The target is a plant protein, or possibly one domain of it, annotated as a leucine-rich repeat-containing N-terminal plant-type domain-containing protein from Pentapetalae. The binding site lies toward the start of its chain and consists of a short strand and the loops around it.

Target sequence: MFQFDISKVKVSKTVNLLDLNHNGITGSIPVQWTQLSLQSFNASYNRLCGPIPKGGDLQRFDAYAYLHNKCLCGAPLQRCK

Starting design, a 78-residue minibinder: MVEELRRMHREGRIRPVNVDGEDYYAYEFRRGRNRAFILISPDGTRLRIPIIIEDERAAEEFGREFERELIEFLEEFQ

Predicted starting complex, target first:
Amino acid sequence: MFQFDISKVKVSKTVNLLDLNHNGITGSIPVQWTQLSLQSFNASYNRLCGPIPKGGDLQRFDAYAYLHNKCLCGAPLQRCK
Amino acid sequence: MVEELRRMHREGRIRPVNVDGEDYYAYEFRRGRNRAFILISPDGTRLRIPIIIEDERAAEEFGREFERELIEFLEEFQ
């Protein structure tokens, strides 16, 4: 099975559009990405897990950006247990 | 970021492409039938990572290799 863990990937602060959809990516959304000034984000259709980091722009995107993942939680999705 | 992208282009590591009407530089990582791309706009503001798996038997190792490749590639722009 495709195994690509995104949790340690740092992205340059110049980036404002980040599109990772439909890739089977695993791991958790890195906390470092709260430091970005994102205007567009799509991580749908992957195998991501864990809380969507608080801060920055990540929790402000539509739930569509996060749909069809393994076990993501936190705004805009349902609360983490 | 702009100067690093220009250098990589001169070195033949990336090439210009147009995706959905937008210009990008593309870095291609390929192992057999599996391919992955790092698409970065010339001004460094847009990043896309399309991954194409056509050989599921090799997919696990391909993903681990590309993960490492992506981290190393992006470190040049930190």
């Amino acid at each position: 099975m495709f195994q690509f863990d995104i949790s340690k990937v740092k992205v340059s602060k110049t980036v404002n559009l980040l599109d990772l959809n439909h890739n089977g990516i695993t791991g958790s959304i890195p906390v470092q990405w709260t430091q970005l000034s994102l205007q567009s984000f799509n991580a749908s259709y992957n195998r991501l897990c864990g809380p969507i980091p608080k801060g920055g722009d990540l929790q402000r995107f539509d739930a569509y950006a996060y749909l069809h993942n393994k076990c993501l939680c936190g705004a805009p999705l349902q609360r983490c247990k | 970021m702009v100067e690093e992208l220009r250098r990589m282009h001169r070195e033949g590591r990336i090439r210009p492409v147009n995706v959905d009407g937008e210009d990008y530089y593309a870095y291609e990582f390929r192992r057999g039938r599996n391919r992955a791309f790092i698409l970065i706009s010339p001004d460094g503001t847009r990043l896309r990572i399309p991954i194409i798996i056509e050989d599921e038997r090799a997919a696990e190792e391909f993903g681990r290799e590309f993960e490492r490749e992506l981290i190393e590639f992006l470190e040049e722009f930190q």

All structures and binding effects described here are computed, and none has been measured. The binder meets the target mainly through its fourth strand, its second helix and neighbouring loops. Each candidate makes one substitution in the binder and is compared with the working design, the best so far, which is initially the starting design.

## Glutamine at 47

What does Leu47Gln do? Binder Leu47, on the fourth strand, rests against target Val11, Val15 and Leu18, and its backbone hydrogen-bonds with those of target Leu17 and Asp19.

Predicted affinity falls sharply. The candidate has no reliably modelled position on the target, so its contacts cannot be read. A polar amide is probably a poor partner for this hydrophobic patch.

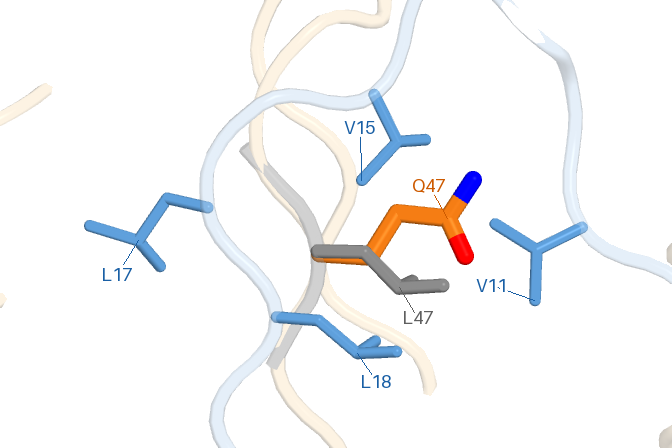
Leu47Gln is shown with the old side chain in gray, the new one in orange and target Val11, Val15, Leu17 and Leu18 in blue. Dashes in these pictures mark polar contacts in a single prediction; only those that persist from model to model count as bonds in the text.

## Aspartate at 67

Binder Glu67, on the second helix, lies against target Phe4 and Asp5 and hydrogen-bonds to the Asp5 backbone. How does the shorter acid of Glu67Asp fare?

Predicted affinity falls. Aspartate touches both residues but loses the hydrogen bond, probably for lack of reach, while keeping a negative charge near target Asp5.

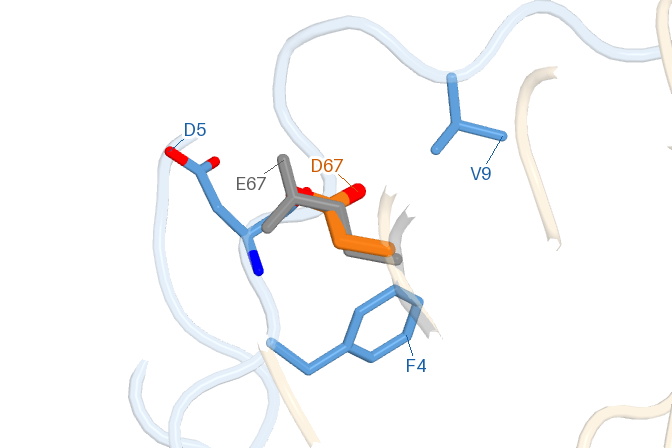
Glu67Asp is shown with target Phe4, Asp5 and Val9.

## Glutamine at 60

Does Glu60Gln matter, where the binder's helix leans on target Gln3?

Predicted affinity holds steady, and glutamate stays. The glutamine only grazes target Met1, Phe2 and Gln3, suggesting that neither the charge nor the earlier contact contributes much.

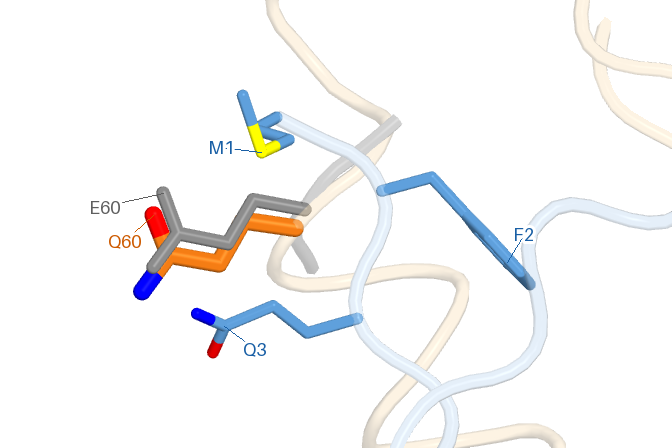
Glu60Gln is shown with target Met1, Phe2 and Gln3.

## Arginine at 45

Binder Thr45, in the loop before the fourth strand, forms backbone hydrogen bonds with target Asn16 and Leu17. What follows from Thr45Arg?

There is no real change in predicted affinity, so threonine remains. Arginine makes the same bonds, which belong to the main chain and probably depend little on the side chain.

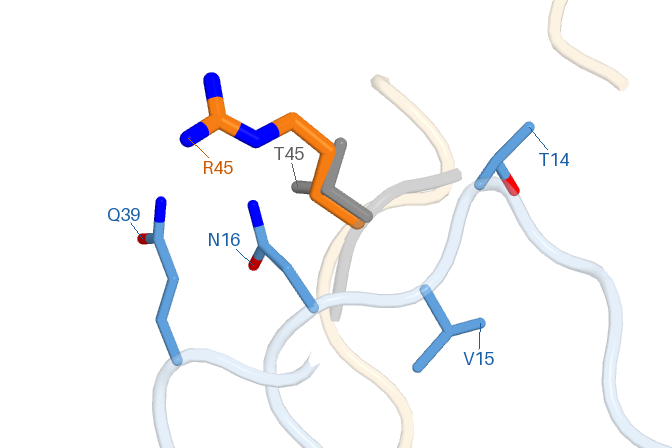
Thr45Arg is shown with target Thr14, Val15, Asn16 and Gln39.

## Proline at 66

What happens with Phe66Pro, which replaces a ring on the binder's helix that sits against target Phe4?

Predicted affinity falls steeply. Proline still touches Phe4, but binder Glu60 and Arg64 lose their contacts with target Gln3, and binder Glu67 loses its hydrogen bond to target Asp5. Proline has no backbone NH for helical hydrogen bonding, so it likely distorts the helix and displaces its neighbours.

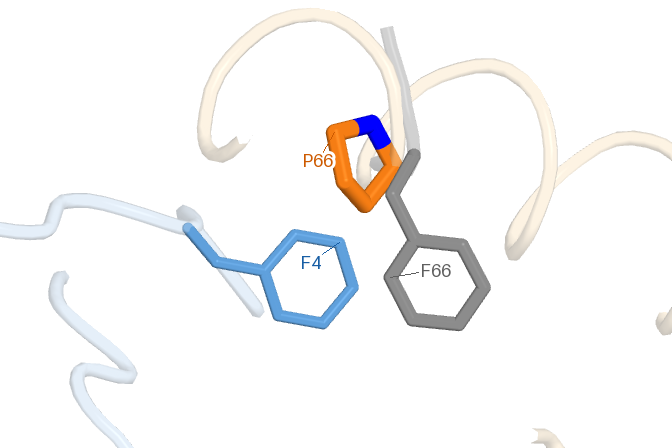
Phe66Pro is shown with target Phe4.

## Glutamine at 67

Binder Glu67 contacts target Phe4 and Asp5, including the Asp5 backbone. How does Glu67Gln compare?

Predicted affinity rises, and this candidate becomes the working design. Glutamine keeps both the packing and the hydrogen bond. It has glutamate's length without its charge, so it plausibly relieves repulsion from target Asp5, which the shorter aspartate could not do.

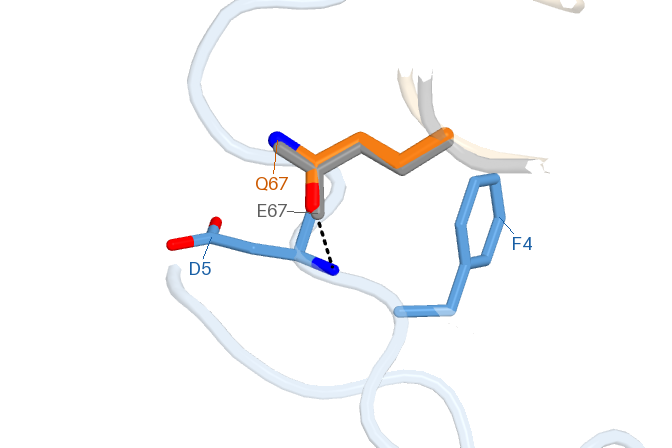
Glu67Gln is shown with target Phe4 and Asp5.

## Arginine at 47

Can Leu47Arg stand in for the binder leucine that nestles among target Val11, Val15 and Leu18?

The result is a large fall in predicted affinity. The backbone bonds survive, but of those three residues arginine packs only against Val15. Binder Gly44 also loses its hydrogen bond to target Thr14, and binder Gln78 lets go of target Lys10. The hydrophobic patch seems to reject a charged group much as it does an amide.

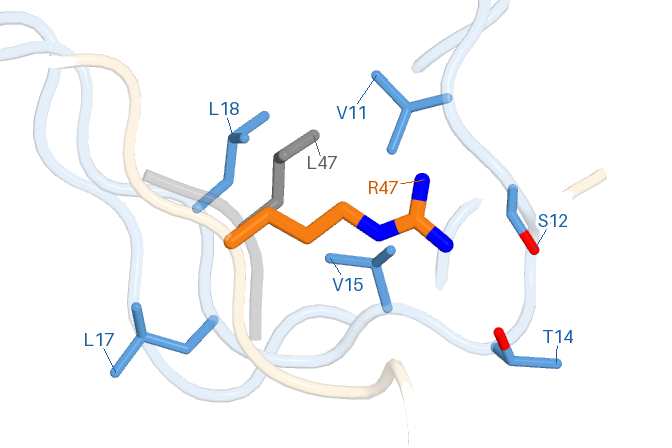
Leu47Arg is shown with target Val11, Ser12, Thr14, Val15, Leu17 and Leu18.

## Glutamate at 58

Binder Ala58 is on the second helix and has no lasting contact with the target. Does Ala58Glu make a difference?

Predicted affinity stays level, and alanine is retained. Glutamate finds no steady partner either, as expected of a position away from the interface.

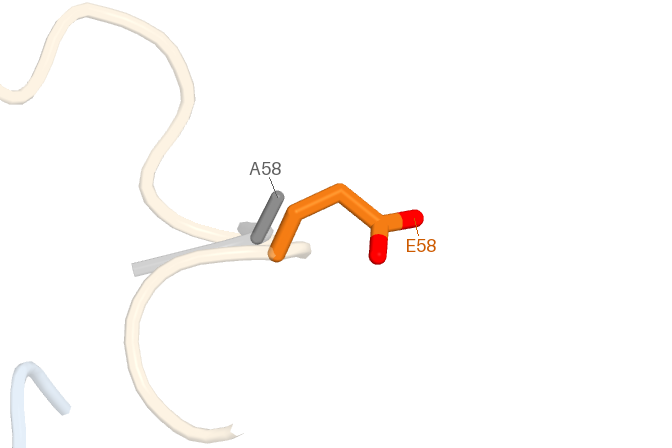
Ala58Glu is shown with no target residue near enough to draw.

## Glutamate at 46

What comes of reversing a charge with Arg46Glu, where the binder's strand lies against target Leu17?

Predicted affinity is essentially unchanged, so arginine stays. Glutamate also rests on Leu17, now joined by binder Arg48. The contact probably relies on the side chain's hydrocarbon stem more than its charged tip.

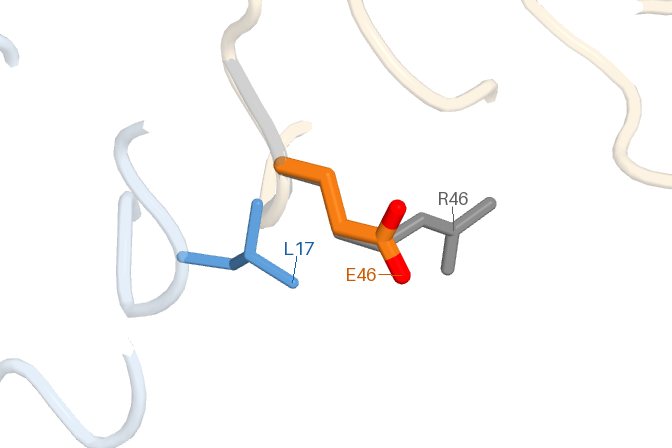
Arg46Glu is shown with target Leu17.

## Glutamine at 46

And what of Arg46Gln, which makes the same binder contact with target Leu17 a neutral one?

Predicted affinity again holds, and the working design is unaltered. Glutamine and binder Arg48 both touch Leu17. Positive, negative and neutral side chains all appear acceptable at 46.

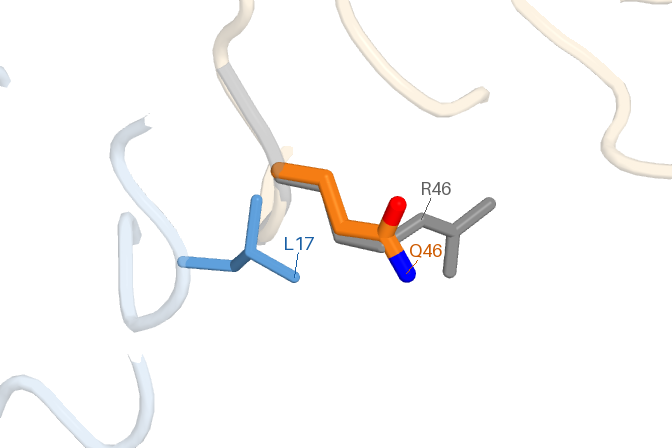
Arg46Gln is shown with target Leu17.

## Phenylalanine at 47

Leu47Phe puts a larger hydrophobic group in place of the binder leucine touching target Val11, Val15 and Leu18. How does it perform?

Predicted affinity falls, though less than with glutamine or arginine. The ring keeps leucine's contacts, and binder Ile49 gains one with target Ile25. However, Ile49 loses its backbone bond with target Asp19, and binder Ile71 and Gln78 no longer pack against target Val9 and Lys10, respectively. The chemistry seems suitable, but the bulk probably shifts the surrounding interface.

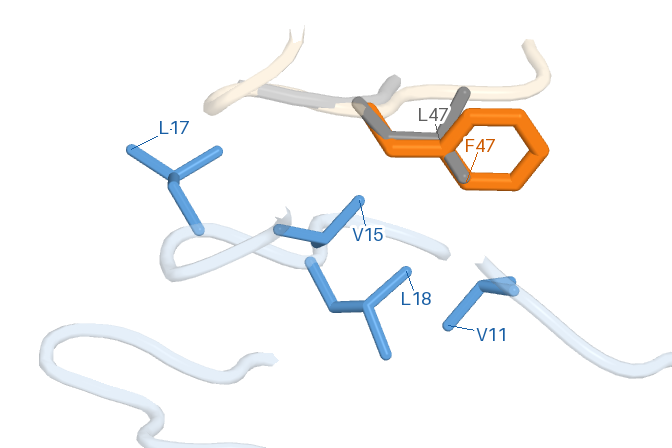
Leu47Phe is shown with target Val11, Val15, Leu17 and Leu18.

## Leucine at 66

Binder Phe66 meets target Phe4 from the helix. What is the effect of Phe66Leu?

Predicted affinity rises, and the substitution joins Glu67Gln in the working design. Leucine keeps the Phe4 contact, and binder Phe62 now reaches target Phe2. The gain comes despite the loss of hydrogen bonds from binder Ile49 to target Asp19 and from binder Gln67 to target Asp5. Leucine is smaller than phenylalanine and, unlike proline, suits a helix, so it may let the helix settle more snugly against the target's rings.

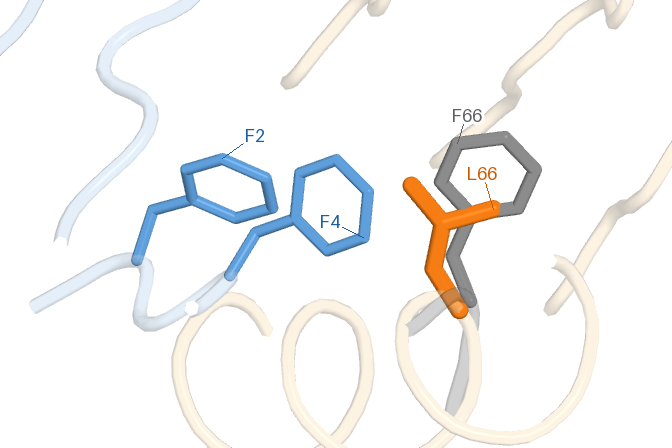
Phe66Leu is shown with target Phe2 and Phe4.

## Phenylalanine at 51

Binder Ile51, on the fourth strand, touches target Phe2, Phe4 and Asn23, and its backbone hydrogen-bonds to Asn23. What does Ile51Phe bring?

Predicted affinity falls a long way. The ring keeps all these contacts and adds target Ile25, so the contacts alone do not explain the loss. A rigid ring may fit this space poorly.

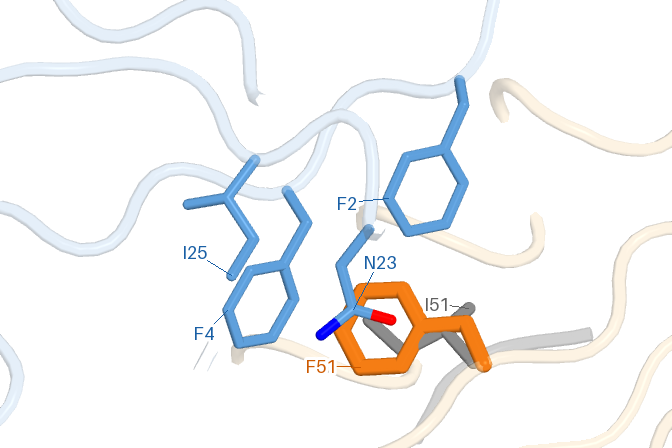
Ile51Phe is shown with target Phe2, Phe4, Asn23 and Ile25.

## Valine at 50

How does Pro50Val affect a binder strand position that only brushes target Asn23?

Predicted affinity rises, and valine is carried forward alongside Leu66 and Gln67. It makes just as little contact, but neighbouring binder Ile49 regains its backbone bond with target Asp19. Valine favours strands and has the backbone NH that proline lacks, so the benefit likely comes from a more regular strand.

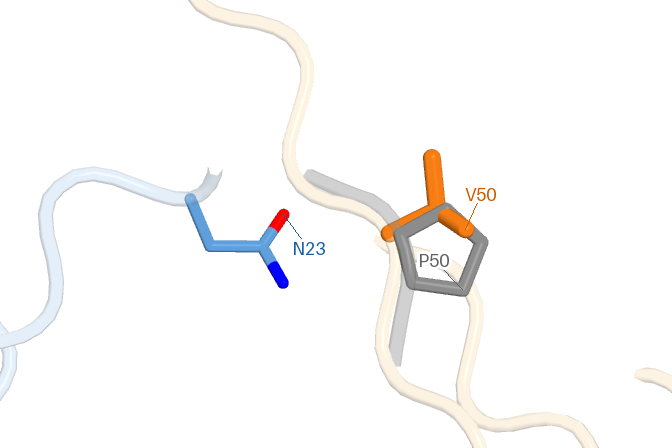
Pro50Val is shown with target Asn23.

## Valine at 51

Ile51Val trims the binder side chain that meets target Phe2, Phe4 and Asn23. What results?

Predicted affinity barely moves, and isoleucine is kept. Valine loses Phe4 but retains Phe2 and Asn23, including the hydrogen bond, while binder Leu66 picks up Phe2. A smaller branched side chain seems tolerable, perhaps because nearby packing adjusts.

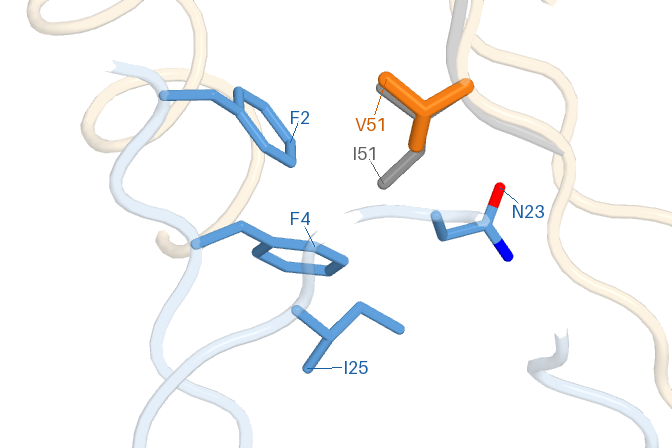
Ile51Val is shown with target Phe2, Phe4, Asn23 and Ile25.

## Asparagine at 78

In the working design, the binder's terminal Gln78 only skims target Ser12. Does Gln78Asn register?

Predicted affinity remains about the same, and glutamine stays. Asparagine lightly brushes target Lys10, Val11 and Ser12, consistent with a loose chain end that contributes little.

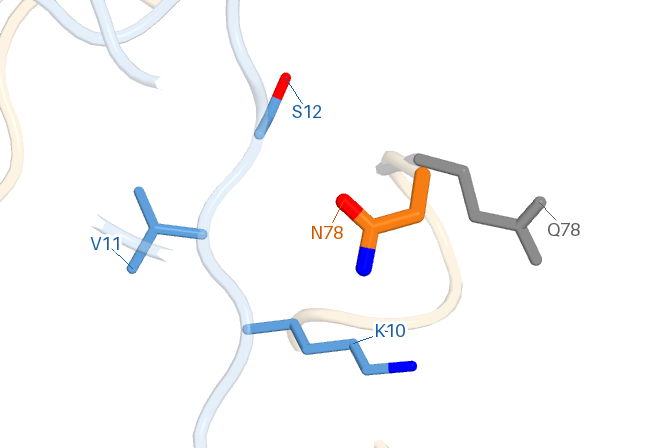
Gln78Asn is shown with target Lys10, Val11 and Ser12.

## Histidine at 51

What about Ile51His, which places a polar ring where the binder contacts target Phe2, Phe4 and Asn23?

Predicted affinity falls heavily. Histidine adds hydrogen bonds to Asn23 but loses Phe4, which binder Ile49 now touches. Valine gives up Phe4 without a penalty, so that loss is an unlikely sole cause. As with phenylalanine, ring shape may be the problem, here compounded by polarity beside hydrophobic residues.

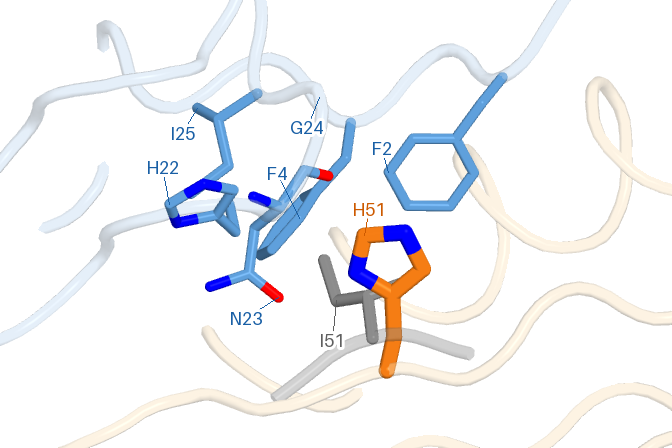
Ile51His is shown with target Phe2, Phe4, His22, Asn23, Gly24 and Ile25.

## Isoleucine at 50

Binder Val50 makes only glancing contact with target Asn23. What changes with Val50Ile?

Predicted affinity shows no clear change, and valine remains. Isoleucine hardly reaches Asn23 either. Both residues favour strands, supporting the idea that this position acts through backbone shape.

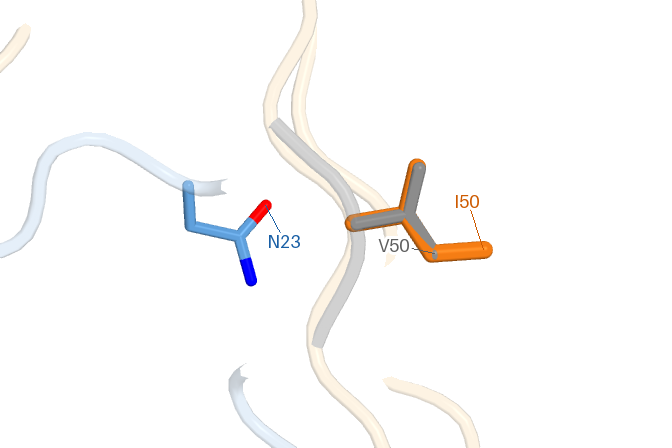
Val50Ile is shown with target Asn23.

## What the target wants

The best design overall carries Pro50Val + Phe66Leu + Glu67Gln. Its predicted affinity is far above that of the starting design, and its interface is modelled with confidence.

Final sequence: MVEELRRMHREGRIRPVNVDGEDYYAYEFRRGRNRAFILISPDGTRLRIVIIIEDERAAEEFGRELQRELIEFLEEFQ

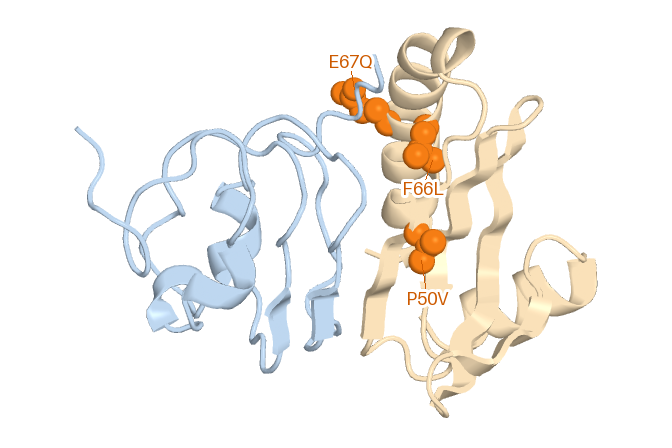
The final complex is shown with the target in pale blue, the binder in pale orange and the side chains that differ from the start as orange spheres.

The predictions favor a binder strand that pairs with the target's, with backbone hydrogen bonds running from binder Gly44 to Ile51. Binder position 47 does best with leucine against target Val11, Val15 and Leu18. Position 51 suits isoleucine or valine beside target Phe2 and Asn23, and position 50 suits either of them over proline. Binder Arg48 forms a salt bridge with target Asp19, though no candidate tests its value.

On the binder's helix, the predictions favor leucine at 66 against target Phe4 and neutral glutamine at 67 beside target Asp5. Binder Ile53, Ala59, Phe62, Leu70 and Ile71, all untested, complete the hydrophobic cover over target Phe2, Phe4 and Val9. Binder positions 45, 46, 58, 60 and 78 tolerate the substitutions tried.

The predictions argue against polar, charged or bulkier side chains at binder position 47, rings at 51, proline at 50 or 66, and acids at 67. Extra contacts alone do not ensure a gain in predicted affinity, which appears to depend more on side chains that fit and on a well-formed strand and helix.